Redesigning a minibinder against a bacterial leucyl/phenylalanyl-tRNA--protein transferase

The target transferase: MGRLPPSLLLDAYSQGLFPMADEESSEIYWFSPDPRAIIPLDGLKISRSLRAVLSGNKFETTFDRAFEAVIEACSDRTSTWISDEISAAYIKLHKLGYAHSVECWHDGNLAGGLYGVSIGGAFFGESMFHRVSNASKVALVALVEYLNDHDFQMLDIQFLTPHLETLGAIEIPRPRYLKMLKSAVYNESKW

The 63-residue starting binder: ILEQFEDLDLVHSSVRFDEERDYWEYVYLFYDKDTGEGYIVIIHVSRDGNVLSERAQHFPAQF

Modelled complex:
Amino acid sequence: MGRLPPSLLLDAYSQGLFPMADEESSEIYWFSPDPRAIIPLDGLKISRSLRAVLSGNKFETTFDRAFEAVIEACSDRTSTWISDEISAAYIKLHKLGYAHSVECWHDGNLAGGLYGVSIGGAFFGESMFHRVSNASKVALVALVEYLNDHDFQMLDIQFLTPHLETLGAIEIPRPRYLKMLKSAVYNESKW
Amino acid sequence: ILEQFEDLDLVHSSVRFDEERDYWEYVYLFYDKDTGEGYIVIIHVSRDGNVLSERAQHFPAQF
Repeated sequence: MGRLPPSLLLDAYSQGLFPMADEESSEIYWFSPDPRAIIPLDGLKISRSLRAVLSGNKFETTFDRAFEAVIEACSDRTSTWISDEISAAYIKLHKLGYAHSVECWHDGNLAGGLYGVSIGGAFFGESMFHRVSNASKVALVALVEYLNDHDFQMLDIQFLTPHLETLGAIEIPRPRYLKMLKSAVYNESKW
Repeated sequence: ILEQFEDLDLVHSSVRFDEERDYWEYVYLFYDKDTGEGYIVIIHVSRDGNVLSERAQHFPAQF
């Protein structure tokens, strides 16, 4: 059933809420964590080894070329929060221009990627995957460069992980996050 | 059930009354900062205060 119409999802993200599915009941639960994790768009940390990978010819990055393949790959992990209903809702958002993917290719094969939602100057990173070492990091770097080139104000990643912390992610209090979000959502930035 | 997660960070909690099912629904999100994994904990309580069900669902690092 259409429990996740585009207008509901966009309104929820604008208020700092995101959905997760319960595998057992198929119910959708809405969360607004405190603290909330972001990657400062001027604070991405690129290690010497990652810089070397980016300088090489191993990977090509693209945007919005294979959204369905990216979200399917993200859901193929043993994750229980990306249900078929959630995936369908994001595919619908993609067709409407509110959800986007970054693809990382190696020798013509999808090596990694990420997807998320954009509203004004805010990008909400939903999930990422890799099949080849560094491919998700390469996609993330491409995303941050794209967001900076298009005058975005924030990149939301929901939760801090050790992996993302090494890349410059930080936690901020939820009230501060919501203040930043309000400003970013009303920005004229476009994907 | 909540005591199983006392060493994790509680980052979200909410409660609502489900009129269709006639119970309180408590939803918690516990997060392990060291791994990026966590648990969604759902508890249903009757109007009389009796625990009807409780469960936890693991989730891996998302991003």

The binder's four strands lay across target Y29, F31, M20 and F159, and its tail reached into a pocket around target G125 to M128. All structures and binding outcomes here were computed, not measured.

The first mutant carried V27->I and L29->Y. Binder V27 had rested on target Y29 and F31, and L29 on target F31 and F159. Judged against the starting design, its predicted hold was looser. The isoleucine kept valine's partners and the tyrosine added target M20, but binder Q57 lost some packing, so the extra bulk may have shifted the sheet.

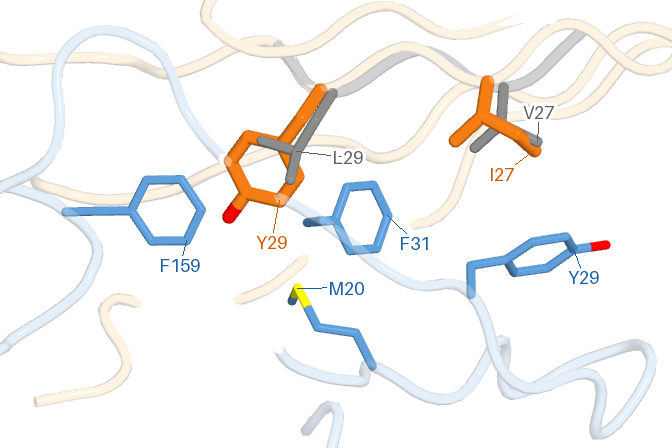
L29->Y and V27->I near target M20, Y29, F31 and F159, with old side chains gray, new ones orange and target residues blue. Here and below, any dashes link polar atoms that lie close in one sampled model; some don't hold up in repeat predictions, and the text doesn't count them.

Q62->K and F63->S altered the tail, where Q62 had packed on target W81 and F63 sat among target L114, L140, I157 and L164. The probable result was a severe impairment. Lysine gained a salt bridge to target E126, but serine touched only M128, and emptying that hydrophobic pocket was the likelier cost.

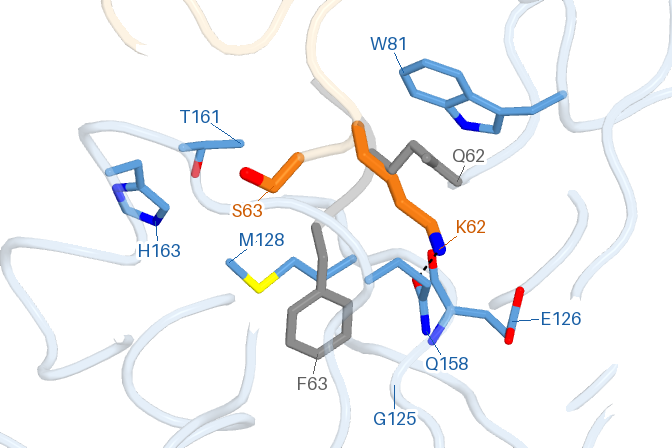
F63->S and Q62->K near target W81, E126, M128 and Q158.

L29->V and I40->V shortened two side chains that had covered target F31, along with F159 and M20 respectively. This mutant was predicted to bind far worse. No reliable pose emerged, leaving no contacts to read, though valines may simply have been too short.

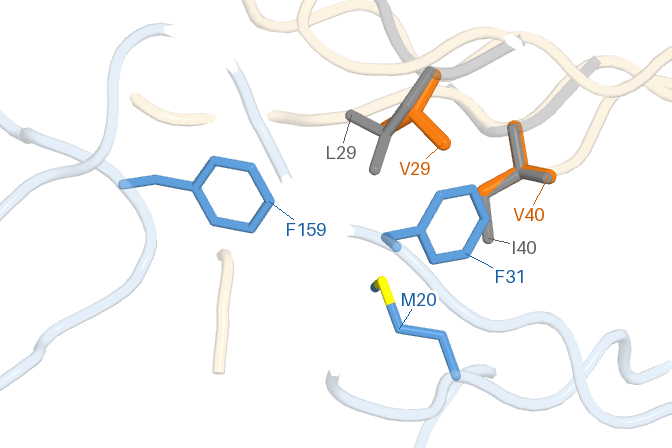
I40->V and L29->V, overlaid on the earlier pose, near target M20, F31 and F159.

L29->R came with A61->M, replacing the leucine on target F31 and F159 and an alanine whose backbone bonded to target R77. The modelled interaction was much weaker. Again the binder could not be placed with confidence; a charge among aromatic rings was a plausible cause.

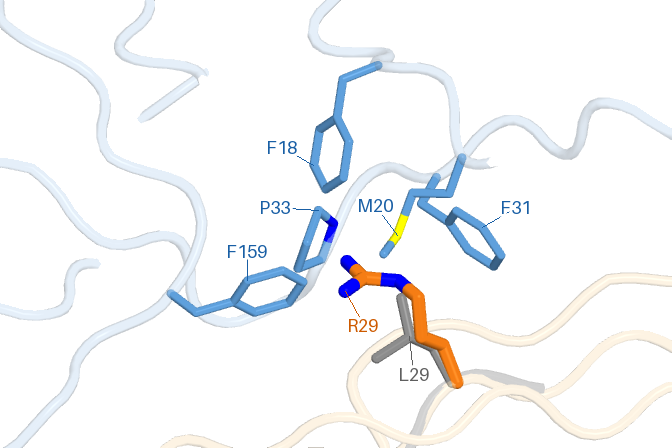
L29->R, overlaid on the earlier pose, near target M20, F31 and F159.

Next came Q4->N, H58->Y and Q62->R. Binder Q4 had no lasting contact, H58 made a backbone bond to target T80, and Q62 made them to target R77, S127 and M128. The model suggested enhanced recognition, and this became the working design. N4 stayed uninvolved and Y58 packed on target S79. R62 lay against target F18, M20, W81 and F159 and paired with E126. Arginine's combination of reach, flat surface and charge may have helped, though no edit was isolated.

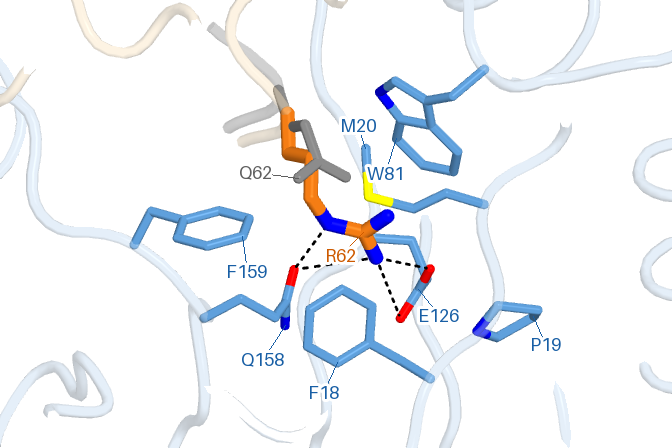
Q62->R near target F18, M20, W81, E126 and F159.

F59->Y and F63->Y added hydroxyls to the rings on target M20 and in the tail's pocket. The predicted hold was neither firmer nor looser, and the edits were dropped. Y59 added target W81, while Y63 hydrogen-bonded to target G125, E126 and Q158 but lost L114 and L140. Polar gains perhaps offset hydrophobic losses.

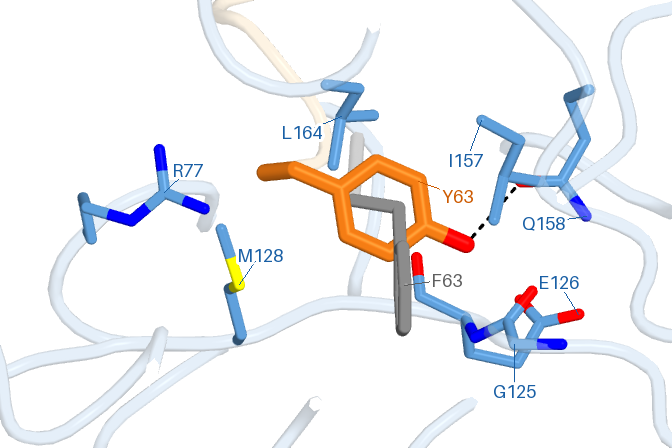
F63->Y near target G125, E126, I157 and Q158.

L29->G and R55->H removed the leucine on target F31 and F159 and the arginine that formed salt bridges with target D22 and E24. A large impairment was predicted. Histidine still hydrogen-bonded to both acids, whereas glycine only grazed F31, presumably leaving a cavity.

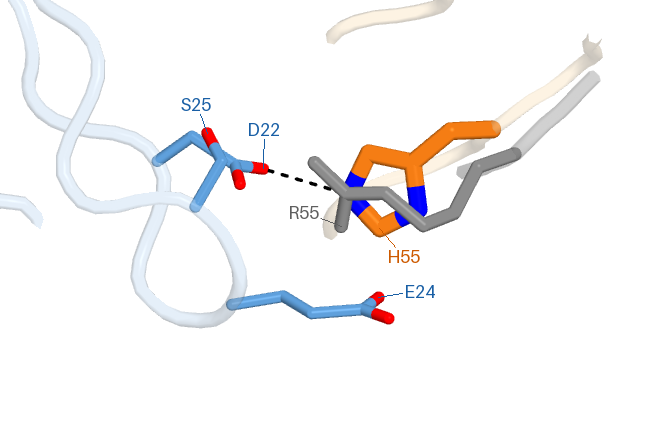
R55->H near target D22, E24 and S25.

R55->H was then paired with T35->V, at a loop position that brushed target P162. This interface was computed to bind better, and it became the working design. H55 again traded salt bridges for hydrogen bonds, V35 remained peripheral, and binder F59 regained target F159. The contacts hardly explained the gain, but it pointed to glycine as the previous mutant's problem.

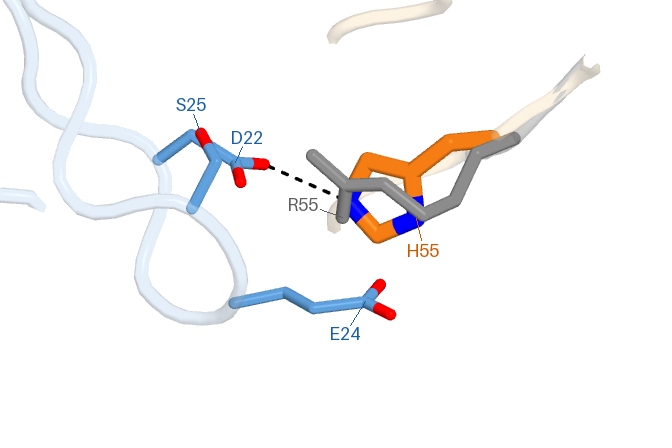
R55->H beside target D22, E24 and S25.

In V11->L with G36->D, the binder's valine had packed on target P33 and shared a backbone bond with target D34, and the glycine had skimmed T161 and P162. The expected interaction was far weaker than the working design's. Leucine kept the bond but exchanged P33 for F159. Aspartate pressed on P162, and binder Y31 lost its bond to target L160, suggesting crowding at this edge.

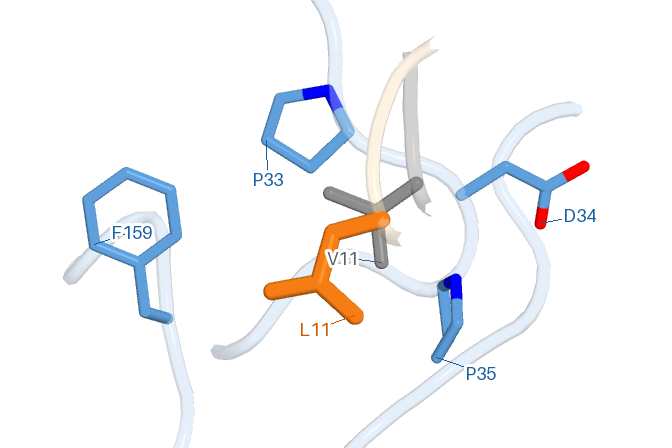
V11->L near target P33, D34 and F159.

Y58->F and F59->K changed a tyrosine that by now lacked a steady partner and a phenylalanine on target M20 and F159. The model indicated hindered recognition. F58 scarcely reached target S79, while K59 turned to target W81 and the A21 backbone, probably a poor exchange for aromatic packing.

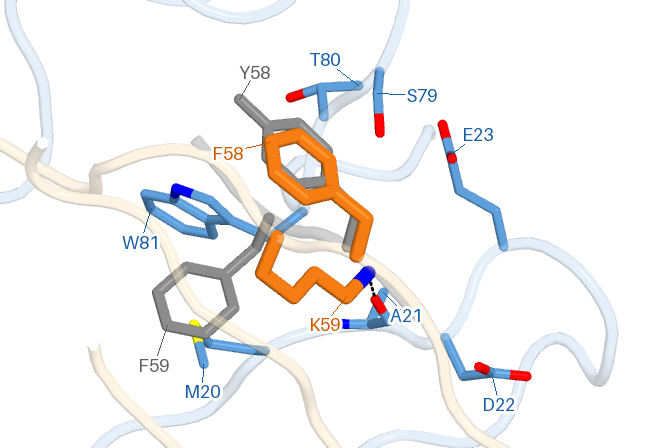
F59->K and Y58->F near target M20, A21, S79 and W81.

E25->Y and I40->L replaced a glutamate that grazed target Y29 and the isoleucine on target M20 and F31. The modelled hold loosened. The tyrosine packed on Y29, but the leucine swapped M20 for D22, possibly leaving the methionine less well covered.

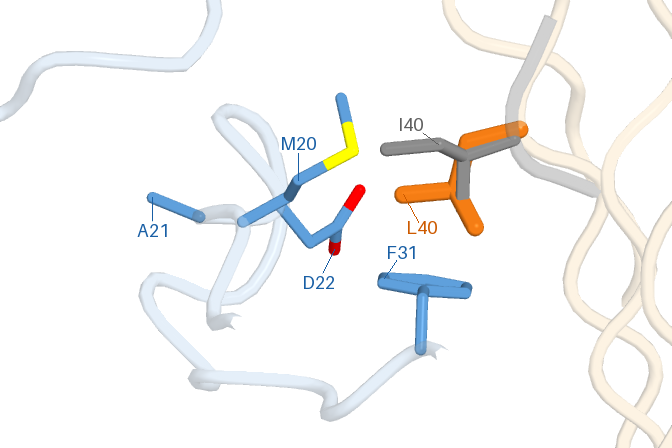
I40->L near target M20, D22 and F31.

H12->Y and Y31->F changed binder residues that packed on target F31 and F159 and hydrogen-bonded to the target backbone at S32 and L160, respectively. The prediction was a probable wash, and neither was kept. Both bonds vanished while the rings still packed on those phenylalanines, implying that packing mattered more here.

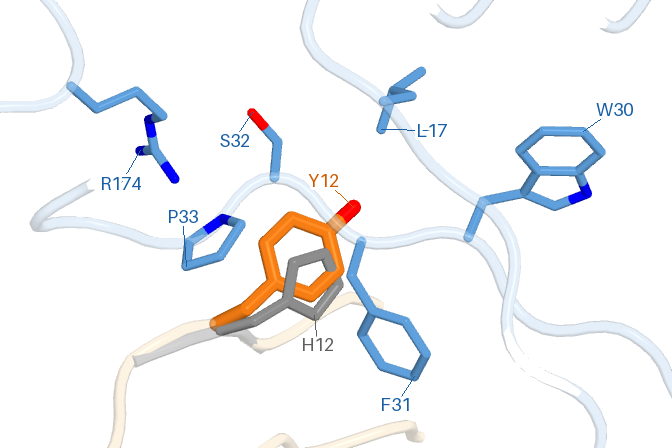
H12->Y near target F31, S32 and P33.

I40->W came with P60->E; the isoleucine had sat on target M20 and F31, the proline on target S79. The interface was predicted to bind better, making this the working design. W40 kept both partners, added target A21 and Y29, and hydrogen-bonded to D22. E60 made a backbone bond to target W81. The broad indole probably filled space that smaller side chains left open, although either edit could have contributed.

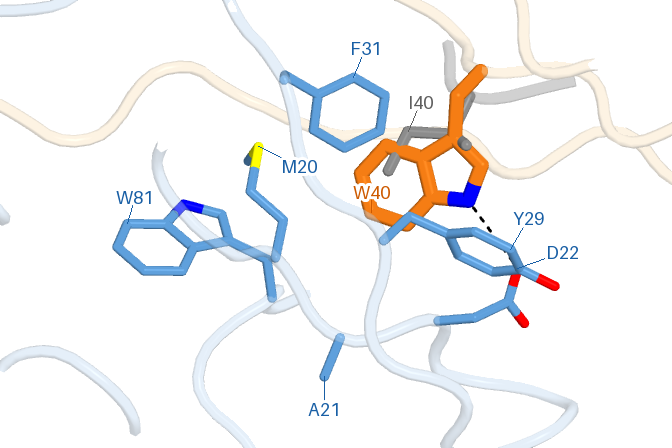
I40->W near target M20, A21, D22, Y29 and F31.

V11->A, L29->D and R62->K were combined. Binder V11 had touched target P33 and D34, L29 target F31 and F159, and R62, in its current pose, target R77, T80 and W81. The computed interaction was much weaker. Alanine lost steady contact, aspartate kept only F31, and the first strand's contacts shifted. Lysine paired with target E126, evidently not enough to offset the lost hydrophobic packing.

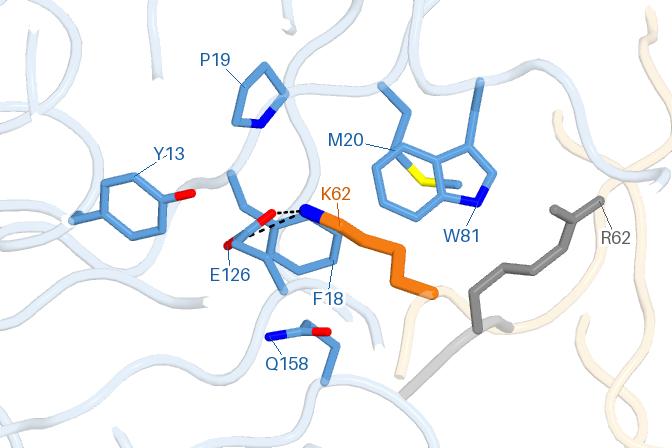
R62->K near target F18, M20, W81 and E126.

H12->K and D34->F replaced the binder's histidine on target F31 and S32 and its aspartate at the fringe of target P162. The model suggested poorer recognition. The phenylalanine gained little, while the lysine lost both partners and approached target R174, where like charges probably repelled.

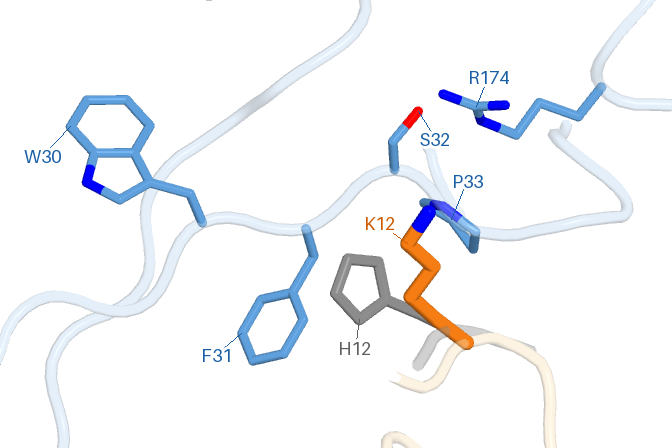
H12->K near target F31, S32 and R174.

E25->F and Y58->N changed residues in slight contact with target Y29 and S79, respectively. The predicted hold was looser than the working design's. N58 found no stable partner. F25 packed on Y29, but binder V27 lost that contact, so the ring may merely have displaced a neighbour.

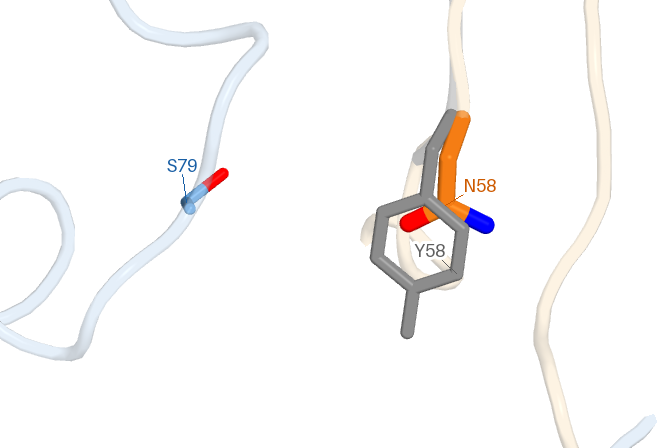
Y58->N near target S79.

The best design overall carried Q4->N, T35->V, I40->W, R55->H, H58->Y, P60->E and Q62->R, and was predicted to bind far better than the start, with a confidently modelled interface.

Its sequence: ILENFEDLDLVHSSVRFDEERDYWEYVYLFYDKDVGEGYWVIIHVSRDGNVLSEHAQYFEARF

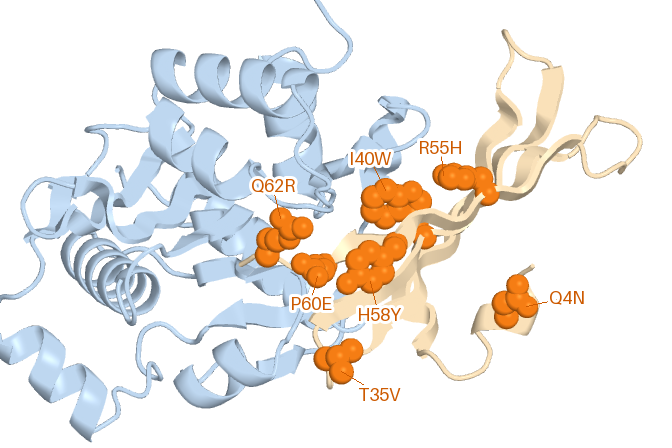
The final complex, with the target pale blue, the binder pale orange and the changed side chains as orange spheres.

Since edits always came in groups, the preferences at single positions remained inferences. The predictions favored hydrophobic cover over target M20, Y29, F31 and F159, supplied by binder V27, L29, W40, I42 and F59. Every mutant that replaced L29 lost ground, whether the substitute was smaller, larger or charged. They also favored an aromatic ring at binder position 63 to fill the pocket, another at 12 against target F31, and valine at 11 on target P33. Among polar residues, arginine suited binder position 62, and histidine at 55 sufficed for target D22 and E24. The models argued against lysine at binder positions 12 and 59, aromatic bulk at 25 and aspartate at 36, and against giving up hydrophobic packing to gain a salt bridge.